The target is the SiaC family regulatory phosphoprotein domain-containing protein from Cytophagales.

Target sequence: MNDLSIKGYACSPTVYFNDQTGELTLDGEYYQEYDVAFFKPVYDWLDGYLRKKGRKITVNLKLSHLNSSARRRIDQILECLQDYHTSHKGKVMVKWFYFDTDTKEEGIELAETFNNLPIHVLPV

Starting antibody Fv, the first baseline, with each chain numbered sequentially: VH: EVKLEESGGGLVQPGGSMKLSCVASRFIFYQFYLNWVRQSPEKGLEWVAQIKDKEDGYATHYAESVKGRFTISRDDSKSSVYLQMNNLRAEDTGIYYCTGTTGANWGQGTLVTVSA VL: DIVMTQAAPSVPVTPGESVSISCRSSKSLVNKNGDIKLYWFLQRPGQSPQLLIYRASFRASGVPDRFSGSGSGTAFTLRISRVEAEDVGVYYCMQTLQNSSTFGAGTKLELK

The two are predicted to dock like this:
């Protein structure tokens, strides 16, 4: 399958998912409402990518200003990655990048919530 | 899954001292803030203390009811958080849990009884 | 300190009914990013507390969808639709807005 590349807008992040390296990046603010047109390609690519066993995946999350809808979308991504990791189909590492106290604490909360997924909370 | 195990509780006289320990496993321990929360039948759940990570200077915060008597500390190399409790009072009696910031993970607790 | 108030110390319920548990804070729990730092826990008899709801409205992993949270600012509600026997226990709200946390006094859900 091919890489996924979506250019970000003011309220949705830039997406770059690299099929060859397994590096999956979301970067930017994410508070778009009615985001099906944005999110569906993202989730569908990931769902297809995870059908193959043995992948080594690194997820880079450089996100801020998540509203309730956007957080639910991130949770959906992390749920399928956690299942992939814990079922031993492949290996997943998540990196949450923060630039202030609030984004750091959001990353800590994600790491506590998805406790079977290695989520590293790192400064930019 | 994350496992938190508290230990060090027991019976102690008023004015005495006790040190609690909590060991974490399957946790990227060094990046989390750690908390002690206690529970009694009279007060329910009561937050006691927090210690932040190394990047935040291991900053500590305490409930007013324990300031000056309790000290929280951590050892990241042992994935452990501690609570040194001094000048204990009857109202400190309860089950002591260690948790992260959100309470997504709790241990089984260790009982502290302060009684003459 | 931010004071958390759960006005009802207990709520009797019949299985299959819906119930709401209220929590109020002495200060707004919204941080600079618009996140609501309000959490709900259930403690069943003889067990450690269990996280039900984080950030006022998000269900924790494994929590049935009959649990829902709502509210903003200083007033919050946990709703349990179609209560089951396993929902019996004490429900606590907790805030984590600043460098400290505080819990409400708890609301005990009892079968009538």
């Amino acid at each position: 399958m091919n890489d996924l590349s979506i250019k970000g807008y003011a309220c949705s992040p830039t997406v770059y998912f690299n099929d060859q390296t397994g590096e999956l990046t979301l970067d930017g603010e994410y508070y778009q409402e009615y985001d099906v047109a944005f999110f569906k390609p993202v989730y569908d690519w990931l769902d297809g990518y995870l059908r193959k066993k043995g992948r080594k995946i690194t997820v880079n999350l450089k996100l801020s200003h998540l509203n309730s809808s956007a957080r639910r979308r991130i949770d959906q991504i992390l749920e399928c990655l956690q299942d992939y990791h814990t079922s031993h189909k492949g290996k997943v590492m998540v990196k949450w990048f923060y630039f202030d106290t609030d984004t750091k604490e959001e990353g800590i909360e994600l790491a506590e919530t998805f406790n079977n997924l290695p989520i590293h909370v790192l400064p930019v | 899954e994350v496992k938190l195990e508290e230990s060090g509780g027991g019976l102690v006289q008023p004015g005495g001292s006790m040190k609690l320990s909590c060991v974490a496993s399957r946790f990227i321990f060094y990046q989390f803030y750690l908390n002690w929360v206690r529970q009694s039948p009279e007060k329910g759940l009561e937050w006691v203390a927090q210690i932040k990570d190394k990047e935040d200077g291991y900053a500590t915060h305490y409930a007013e009811s324990v300031k000056g008597r309790f000290t929280i500390s951590r050892d990241d190399s042992k994935s452990s958080v501690y609570l040194q409790m001094n000048n204990l009072r009857a109202e400190d009696t309860g089950i002591y849990y260690c948790t992260g910031t959100t309470g997504a993970n709790w241990g089984q607790g260790t009982l502290v009884t302060v009684s003459a | 300190d931010i004071v958390m108030t759960q006005a009802a110390p207990s709520v009797p319920v019949t299985p299959g009914e819906s119930v709401s548990i209220s929590c109020r804070s002495s200060k707004s729990l919204v941080n600079k990013n618009g996140d609501i730092k309000l959490y709900w826990f259930l403690q069943r008899p003889g067990q450690s507390p269990q996280l039900l709801i984080y950030r006022a409205s998000f269900r924790a992993s494994g929590v049935p969808d009959r649990f829902s949270g709502s509210g903003s600012g200083t007033a919050f509600t946990l709703r349990i639709s179609r209560v089951e026997a396993e929902d019996v226990g004490v429900y606590y709200c907790m805030q984590t807005l600043q460098n400290s946390s505080t819990f409400g006094a708890g609301t005990k859900l009892e079968l009538k």

Structures and outcomes here are all computed: each effect is a structure prediction model's view of the interface, and no experiment has confirmed it.

Problem: Light-chain Phe58, in CDR-L2, rests its ring against target Ser68 and Arg71. The edit is light-chain F58Y, which adds a hydroxyl to that ring. Does the extra polarity matter?

Solution: The edit is predicted to be neutral, so the baseline stays. Tyr58 keeps both neighbors, while light-chain Tyr39 loses its packing against target Glu109. Probably the aromatic ring does most of the work here, and both residues have one.

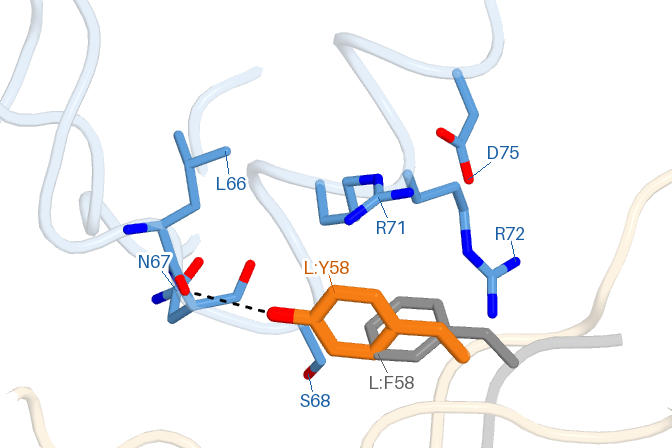
Light-chain F58Y, with the old side chain gray, the new one orange and target residues including Ser68 and Arg71 blue. In every panel, a dashed line is a polar contact in that particular model; a bond that most other predictions lack is treated as absent in the text.

Problem: Heavy-chain Tyr30, in CDR-H1, only grazes target His120. What happens when the edit Y30H puts a smaller ring there?

Solution: Neutral, by prediction, and the baseline is kept. His30 has no steady target contact. Elsewhere, light-chain Asn31 and Lys37 gain polar contacts with target Asp102 and Glu105, but light-chain Arg59 comes near the like-charged target Arg72 and light-chain Tyr54 leaves Thr113. With so little contact to begin with, position 30 likely had little to lose.

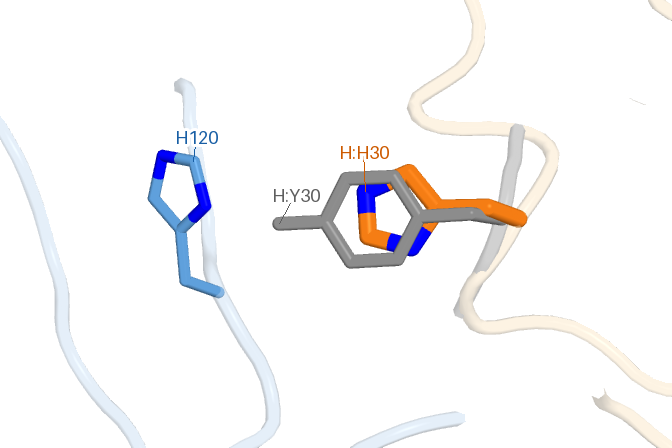
Heavy-chain Y30H beside target His120.

Problem: Heavy-chain Asp53, in CDR-H2, forms a salt bridge with target Lys104. Heavy-chain Glu55 and Asp56 pair with the same lysine. If the edit D53A removes one acid of the three, is it missed?

Solution: Apparently not: the edit is predicted to be neutral and the baseline is unchanged. Ala53 touches nothing steadily. The two remaining acids may already satisfy the lysine's charge.

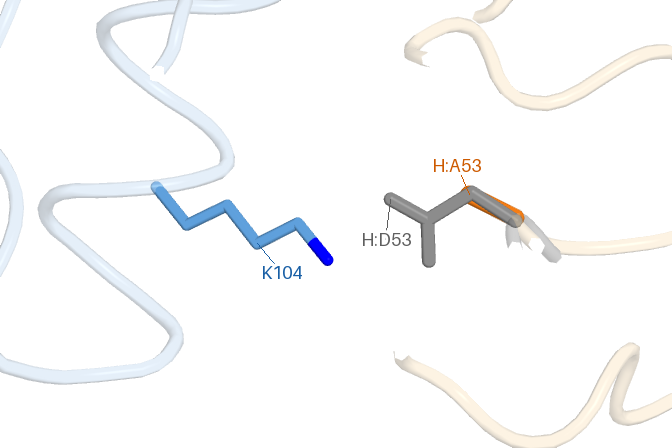
Heavy-chain D53A beside target Lys104.

Problem: Three edits now arrive together. Heavy-chain F32W enlarges a CDR-H1 ring that sits against target Ile108, Ala111 and Glu112. Heavy-chain T102D changes a CDR-H3 residue that touches Glu109 and hydrogen-bonds to Glu112 through both side chain and backbone. Light-chain Y54S shortens a framework residue that hydrogen-bonds to Asp75 and lies on Thr113. How does the trio fare?

Solution: This design is predicted to be strongly deleterious, and the baseline stands. Trp32 keeps only Glu112, Ser54 loses its contacts, and Asp102 sits close to two target glutamates. Like charges repel, which may contribute, but the three effects cannot be separated.

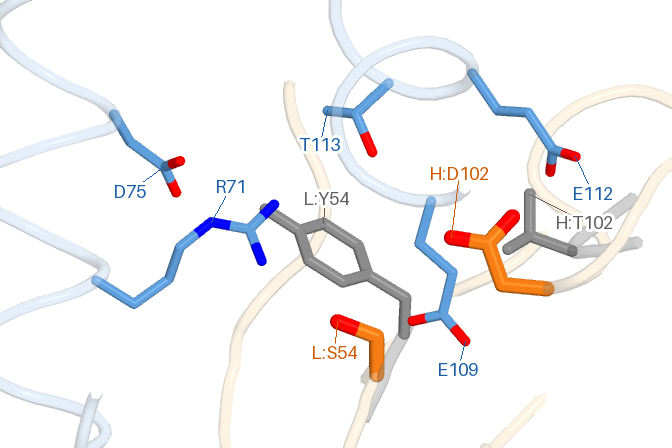
Heavy-chain T102D and light-chain Y54S, with target residues including Asp75, Glu109 and Glu112.

Problem: Heavy-chain Glu55, in CDR-H2, hydrogen-bonds to target Tyr98 and forms a salt bridge with Lys104. The edit E55D keeps the charge but shortens the side chain. Is the reach needed?

Solution: The prediction is neutral, with no change of baseline. Asp55 makes only slight contact with Tyr98 and Lys104. Heavy-chain Asp53 and Asp56 still pair with that lysine, which may cover the difference.

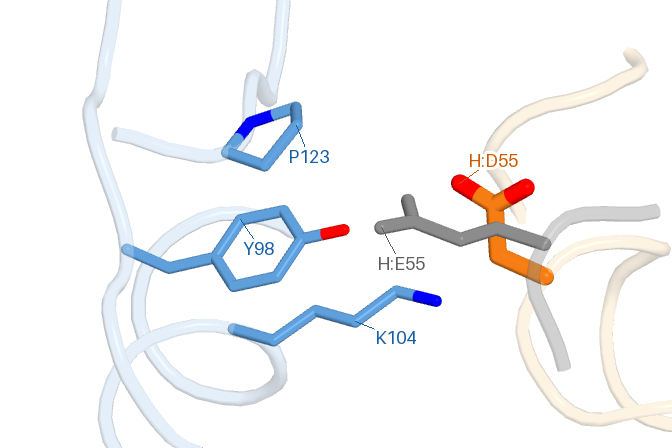
Heavy-chain E55D near target Tyr98, Lys104 and Pro123.

Problem: Heavy-chain Ile28, in CDR-H1, lies on target Pro118 and His120; Phe32 covers Ile108, Ala111 and Glu112; and Asn105, in CDR-H3, hydrogen-bonds to Asn115. What do the heavy-chain edits I28H, F32W and N105E do as a set?

Solution: A plain predicted loss, so the baseline holds. His28 and Glu105 keep their partners, and heavy-chain Thr101 even gains a hydrogen bond to Glu112. Trp32, however, no longer rests on Ile108 or Ala111. That lost nonpolar contact is a plausible cause, not an isolated one.

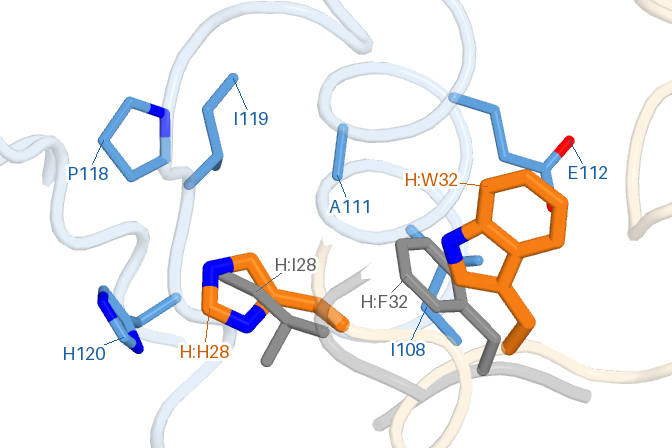
Heavy-chain I28H and F32W, with target residues including Ile108, Ala111, Pro118 and His120.

Problem: Take heavy-chain I28P, at the residue resting on target Pro118 and His120, with two light-chain edits: K32R, in CDR-L1 where the lysine skims Asp102, and F58Y, in CDR-L2 against Ser68 and Arg71. Can this combination improve the baseline?

Solution: It is predicted to be deleterious, and the baseline remains. Pro28 keeps His120 but loses Pro118. Arg32 and Tyr58 touch what their predecessors touched, and heavy-chain Tyr30 and light-chain Tyr54 gain contacts with His120 and Glu109. Since F58Y alone was neutral, suspicion shifts to I28P or K32R, though nothing here separates them.

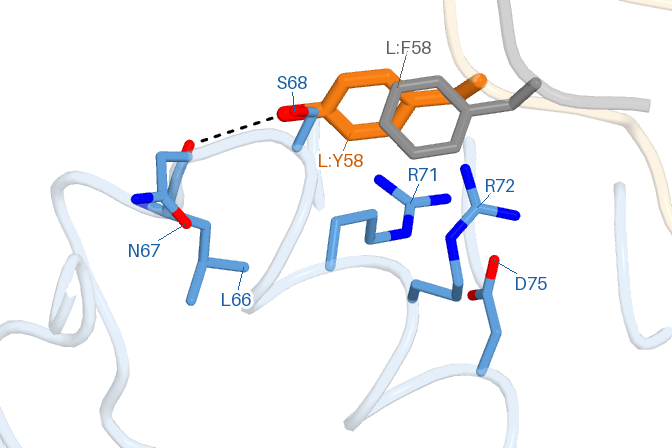
Light-chain F58Y, with target residues including Ser68, Arg71 and Asp75.

Problem: Heavy-chain Tyr33, in CDR-H1, lies on target Glu105 and Ile108. Its edit is Y33F, joined by heavy-chain D53E, at the salt bridge to Lys104, and light-chain F58T, at the ring on Ser68 and Arg71. What follows when all three change?

Solution: The model predicts a plain loss, and the baseline is retained. Glu53 keeps its salt bridge, but Phe33 merely skims Glu112 and Thr58 reaches only the edge of Asp75. Light-chain Arg55 also loses its salt bridge with Glu109. Thr58 is small and has no ring, so lost contact area is one likely factor among several.

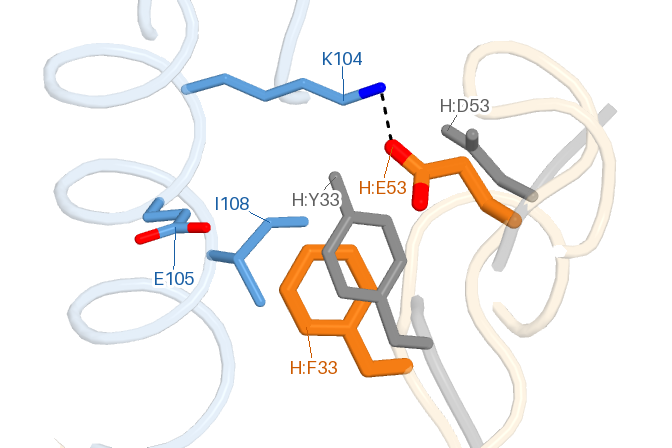
Heavy-chain Y33F and D53E near target Lys104, Glu105 and Ile108.

Problem: Suppose heavy-chain F32I replaces the ring on target Ile108, Ala111 and Glu112, while G100Y and G103S add bulk to two CDR-H3 glycines that lightly touch Glu112. Can a new tyrosine make up for the old phenylalanine?

Solution: Not in this design, which is predicted to be strongly deleterious; the baseline stays put. Tyr100 does rest on Glu112, but Ile32 has no steady contact and heavy-chain Ala104 loses its own with Glu112. Ile32 lacks the aromatic surface of Phe32, a likely part of the loss, although the glycine edits may share the blame.

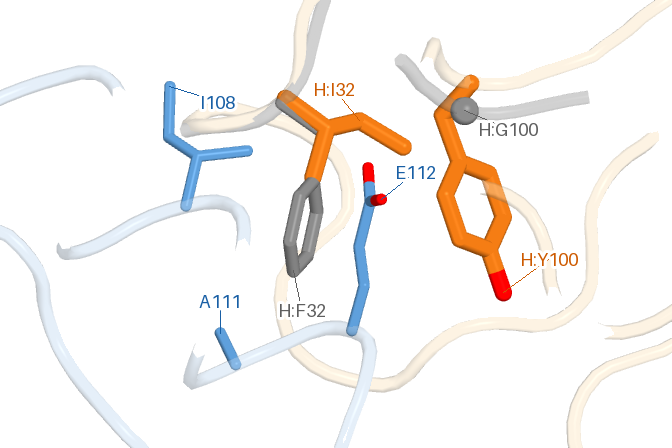
Heavy-chain F32I and G100Y near target Ile108, Ala111 and Glu112.

Problem: Return to heavy-chain Asp53 and its salt bridge with target Lys104. The edit D53N removes the charge but keeps a polar side chain of similar size. Does it behave like alanine?

Solution: No: it is predicted to be beneficial, a plain gain, and Asn53 enters the baseline. Asn53 itself just brushes Ile108. Heavy-chain Phe27 now rests on Asn116, Leu117 and Pro118, while heavy-chain Glu55 loses its salt bridge with Lys104 and light-chain Tyr39 and Arg55 lose packing against Glu109. These mixed changes do not clearly explain the gain.

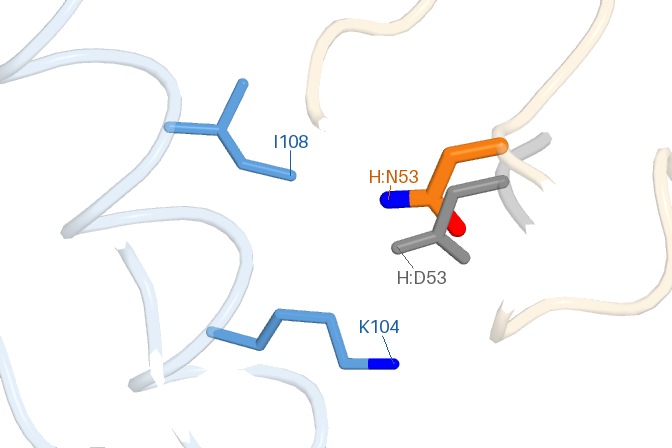
Heavy-chain D53N near target Lys104 and Ile108.

Problem: In the new baseline, heavy-chain Ile28 touches target Pro118, Ile119 and His120. The side chain of Gln31 hydrogen-bonds to the backbone of Ile119 and Val121, and Thr102 still contacts Glu109 and Glu112. What do I28Y, Q31S and T102R do together?

Solution: A large predicted loss; the baseline is not replaced. Arg102 gains a salt bridge with Glu109, yet Ser31 loses both hydrogen bonds, Tyr28 shifts toward Asn116 and Leu117, and heavy-chain Phe27 loses its contacts. Serine's shorter side chain may be unable to reach the strand, but no single edit can be held responsible.

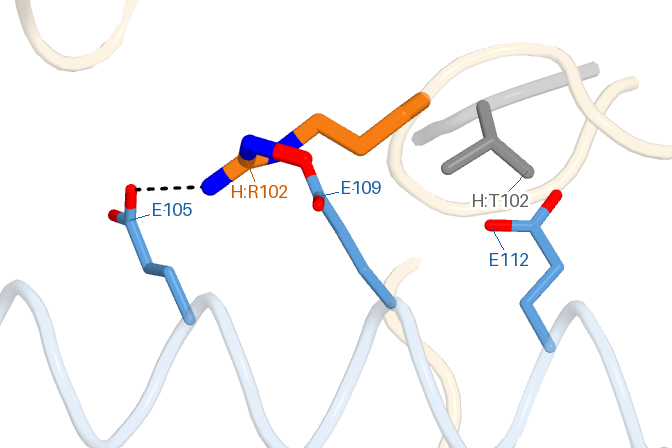
Heavy-chain T102R near target Glu105, Glu109 and Glu112.

Problem: Heavy-chain Glu55 now hydrogen-bonds only to target Tyr98. Combine E55D with two CDR-L2 edits in the light chain: A56V, where the alanine has no steady contact, and F58Y, against Ser68 and Arg71. Do they add up to anything?

Solution: They are neutral, by prediction, and the baseline carries on. Asp55 keeps Tyr98 and adds a salt bridge with Lys104; Tyr58 hydrogen-bonds to the backbone of Ser68 and rests on Arg72; Val56 touches nothing steadily. The extra contacts bring no predicted gain, and the model gives no clear reason.

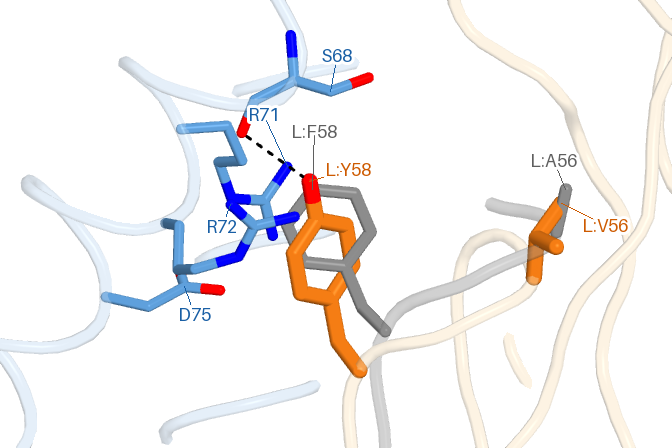
Light-chain F58Y and A56V, with target residues Ser68, Arg71, Arg72 and Asp75.

Problem: Heavy-chain Phe32 rests on target Ile108, Ala111 and Glu112. The edit F32R, made alone, swaps the ring for a long positive chain. Could attraction to the glutamate compensate?

Solution: The edit is predicted to be deleterious, and the baseline keeps Phe32. Arg32 still lies on Ala111 and Glu112 but loses Ile108, and no salt bridge forms. Heavy-chain Glu1 and Phe27 also lose contacts with Asn116. A charged side chain is probably a poor substitute for an aromatic ring beside nonpolar Ile108 and Ala111.

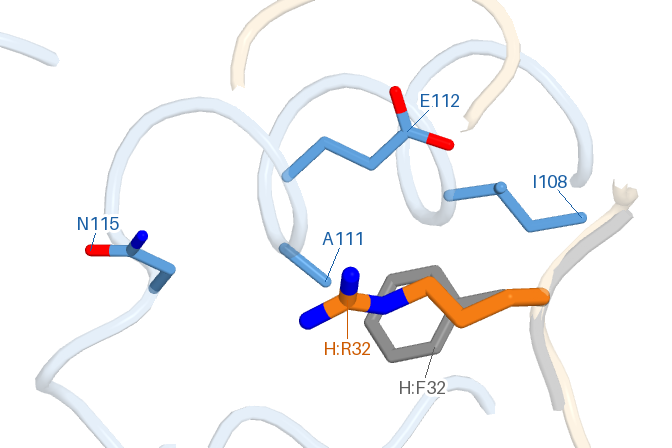
Heavy-chain F32R, with target residues Ile108, Ala111, Glu112 and Asn115.

Problem: Heavy-chain T102I gives up a side-chain hydrogen bond to target Glu112. With it come two light-chain edits: N33Y, in CDR-L1 where the asparagine lies on Asp102, and A60Y, in CDR-L2 where the alanine has no steady contact. Is that a good exchange?

Solution: The trio is predicted to be beneficial, a plain gain, and all three edits join the baseline. Ile102 rests on Glu109, Glu112 and Thr113 and keeps its backbone hydrogen bond. Tyr33 covers His65 and Asp102, and Tyr60 reaches Thr113. Larger side chains making more contact may explain the gain, though the share of each is unknown.

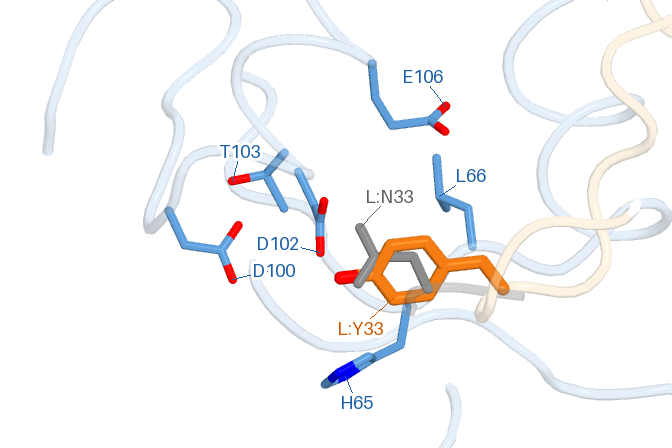
Light-chain N33Y, with target residues including His65 and Asp102.

Problem: Light-chain Thr96, in CDR-L3, has no steady contact with the target. Can the edit T96I, which is more hydrophobic, find one?

Solution: Hardly: Ile96 only skims target Glu109. The edit is predicted to be neutral, and the baseline is unchanged. A nonpolar side chain has little to offer a charged glutamate, which fits the result.

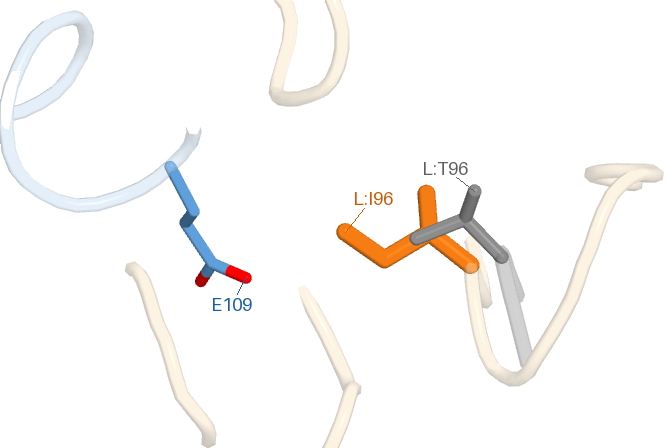
Light-chain T96I beside target Glu109.

Problem: Light-chain Asp35, in CDR-L1, sits near the like-charged target Glu106, while Lys37 forms salt bridges with Glu106 and Glu109. Now D35N, K37Y and T96I are made together in the light chain. Is losing the lysine's charge too costly?

Solution: Evidently not in this company: the design is a plain predicted gain, and its three edits enter the baseline. The side chain of Asn35 hydrogen-bonds to the backbone of Leu66 and Ser68 and rests on Asn67. Tyr37 and Ile96 make only slight contacts. Relief of the repulsion at position 35 may help; T96I alone was neutral, but D35N and K37Y remain unseparated.

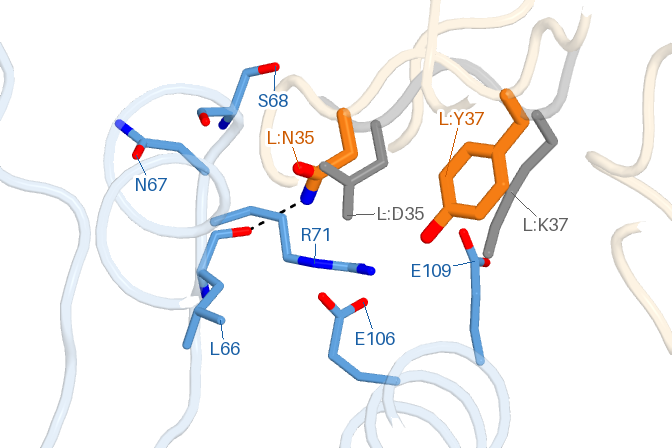
Light-chain D35N and K37Y, with target residues including Leu66, Ser68, Glu106 and Glu109.

Problem: Heavy-chain Ile102 now rests on target Glu109, Glu112 and Thr113, Ala104 makes a backbone hydrogen bond to Glu112, and light-chain Tyr33 contacts His65 and Asp102. What do heavy-chain I102R and A104S do alongside light-chain Y33I?

Solution: They are predicted to be strongly deleterious, and the baseline stands. Arg102 keeps Glu109 but loses packing on Glu112 and Thr113, the backbone hydrogen bonds of heavy-chain Gly103 and Ala104 disappear, and Ile33 loses Asp102. Isoleucine cannot replace tyrosine's polar hydroxyl, a likely contributor, but the edits are again inseparable.

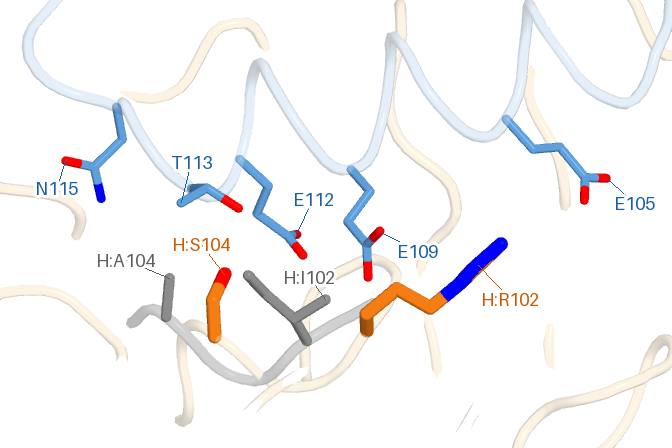
Heavy-chain I102R and A104S, with target residues including Glu109, Glu112 and Thr113.

The overall best is therefore the baseline carrying heavy-chain D53N and T102I with light-chain N33Y, D35N, K37Y, A60Y and T96I. Against the starting antibody it is a large predicted gain, and its modelled interface is confident.

Final sequence: VH: EVKLEESGGGLVQPGGSMKLSCVASRFIFYQFYLNWVRQSPEKGLEWVAQIKNKEDGYATHYAESVKGRFTISRDDSKSSVYLQMNNLRAEDTGIYYCTGTIGANWGQGTLVTVSA VL: DIVMTQAAPSVPVTPGESVSISCRSSKSLVNKYGNIYLYWFLQRPGQSPQLLIYRASFRYSGVPDRFSGSGSGTAFTLRISRVEAEDVGVYYCMQILQNSSTFGAGTKLELK

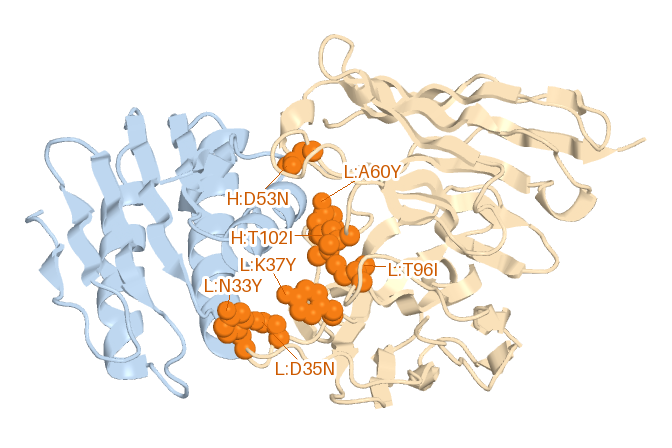
The whole final complex, with the target pale blue, the binder pale orange and the side chains that differ from the start shown as orange spheres.

What, then, does this target want from a binder? The predictions favor an aromatic side chain at heavy-chain 32, against the helix at target Ile108, Ala111 and Glu112. Phenylalanine is the best seen: arginine alone is a loss, and tryptophan and isoleucine appear only in losing groups. At heavy-chain 102, beside Glu109 and Glu112, isoleucine belongs to a winning group, while aspartate and arginine occur only in strongly losing ones, so a charge there looks risky.

Heavy-chain 53 favors asparagine; alanine is neutral, so the original salt bridge with Lys104 seems dispensable. Heavy-chain 55 tolerates either acid. Keeping Ile28, Gln31 and Tyr33 in the heavy chain is prudent, since their replacements all sit in losing groups, though none was tested alone.

In the light chain, position 58 accepts phenylalanine or tyrosine, while small threonine appears only in a loss. Tyrosine at 33 and 60 and asparagine at 35, which suits the polar backbone of target Leu66 and Ser68, come from winning groups, so their individual worth is unproven. What to avoid, on present predictions, is negative charge facing the target's glutamates, and trading well-placed rings for small or charged side chains.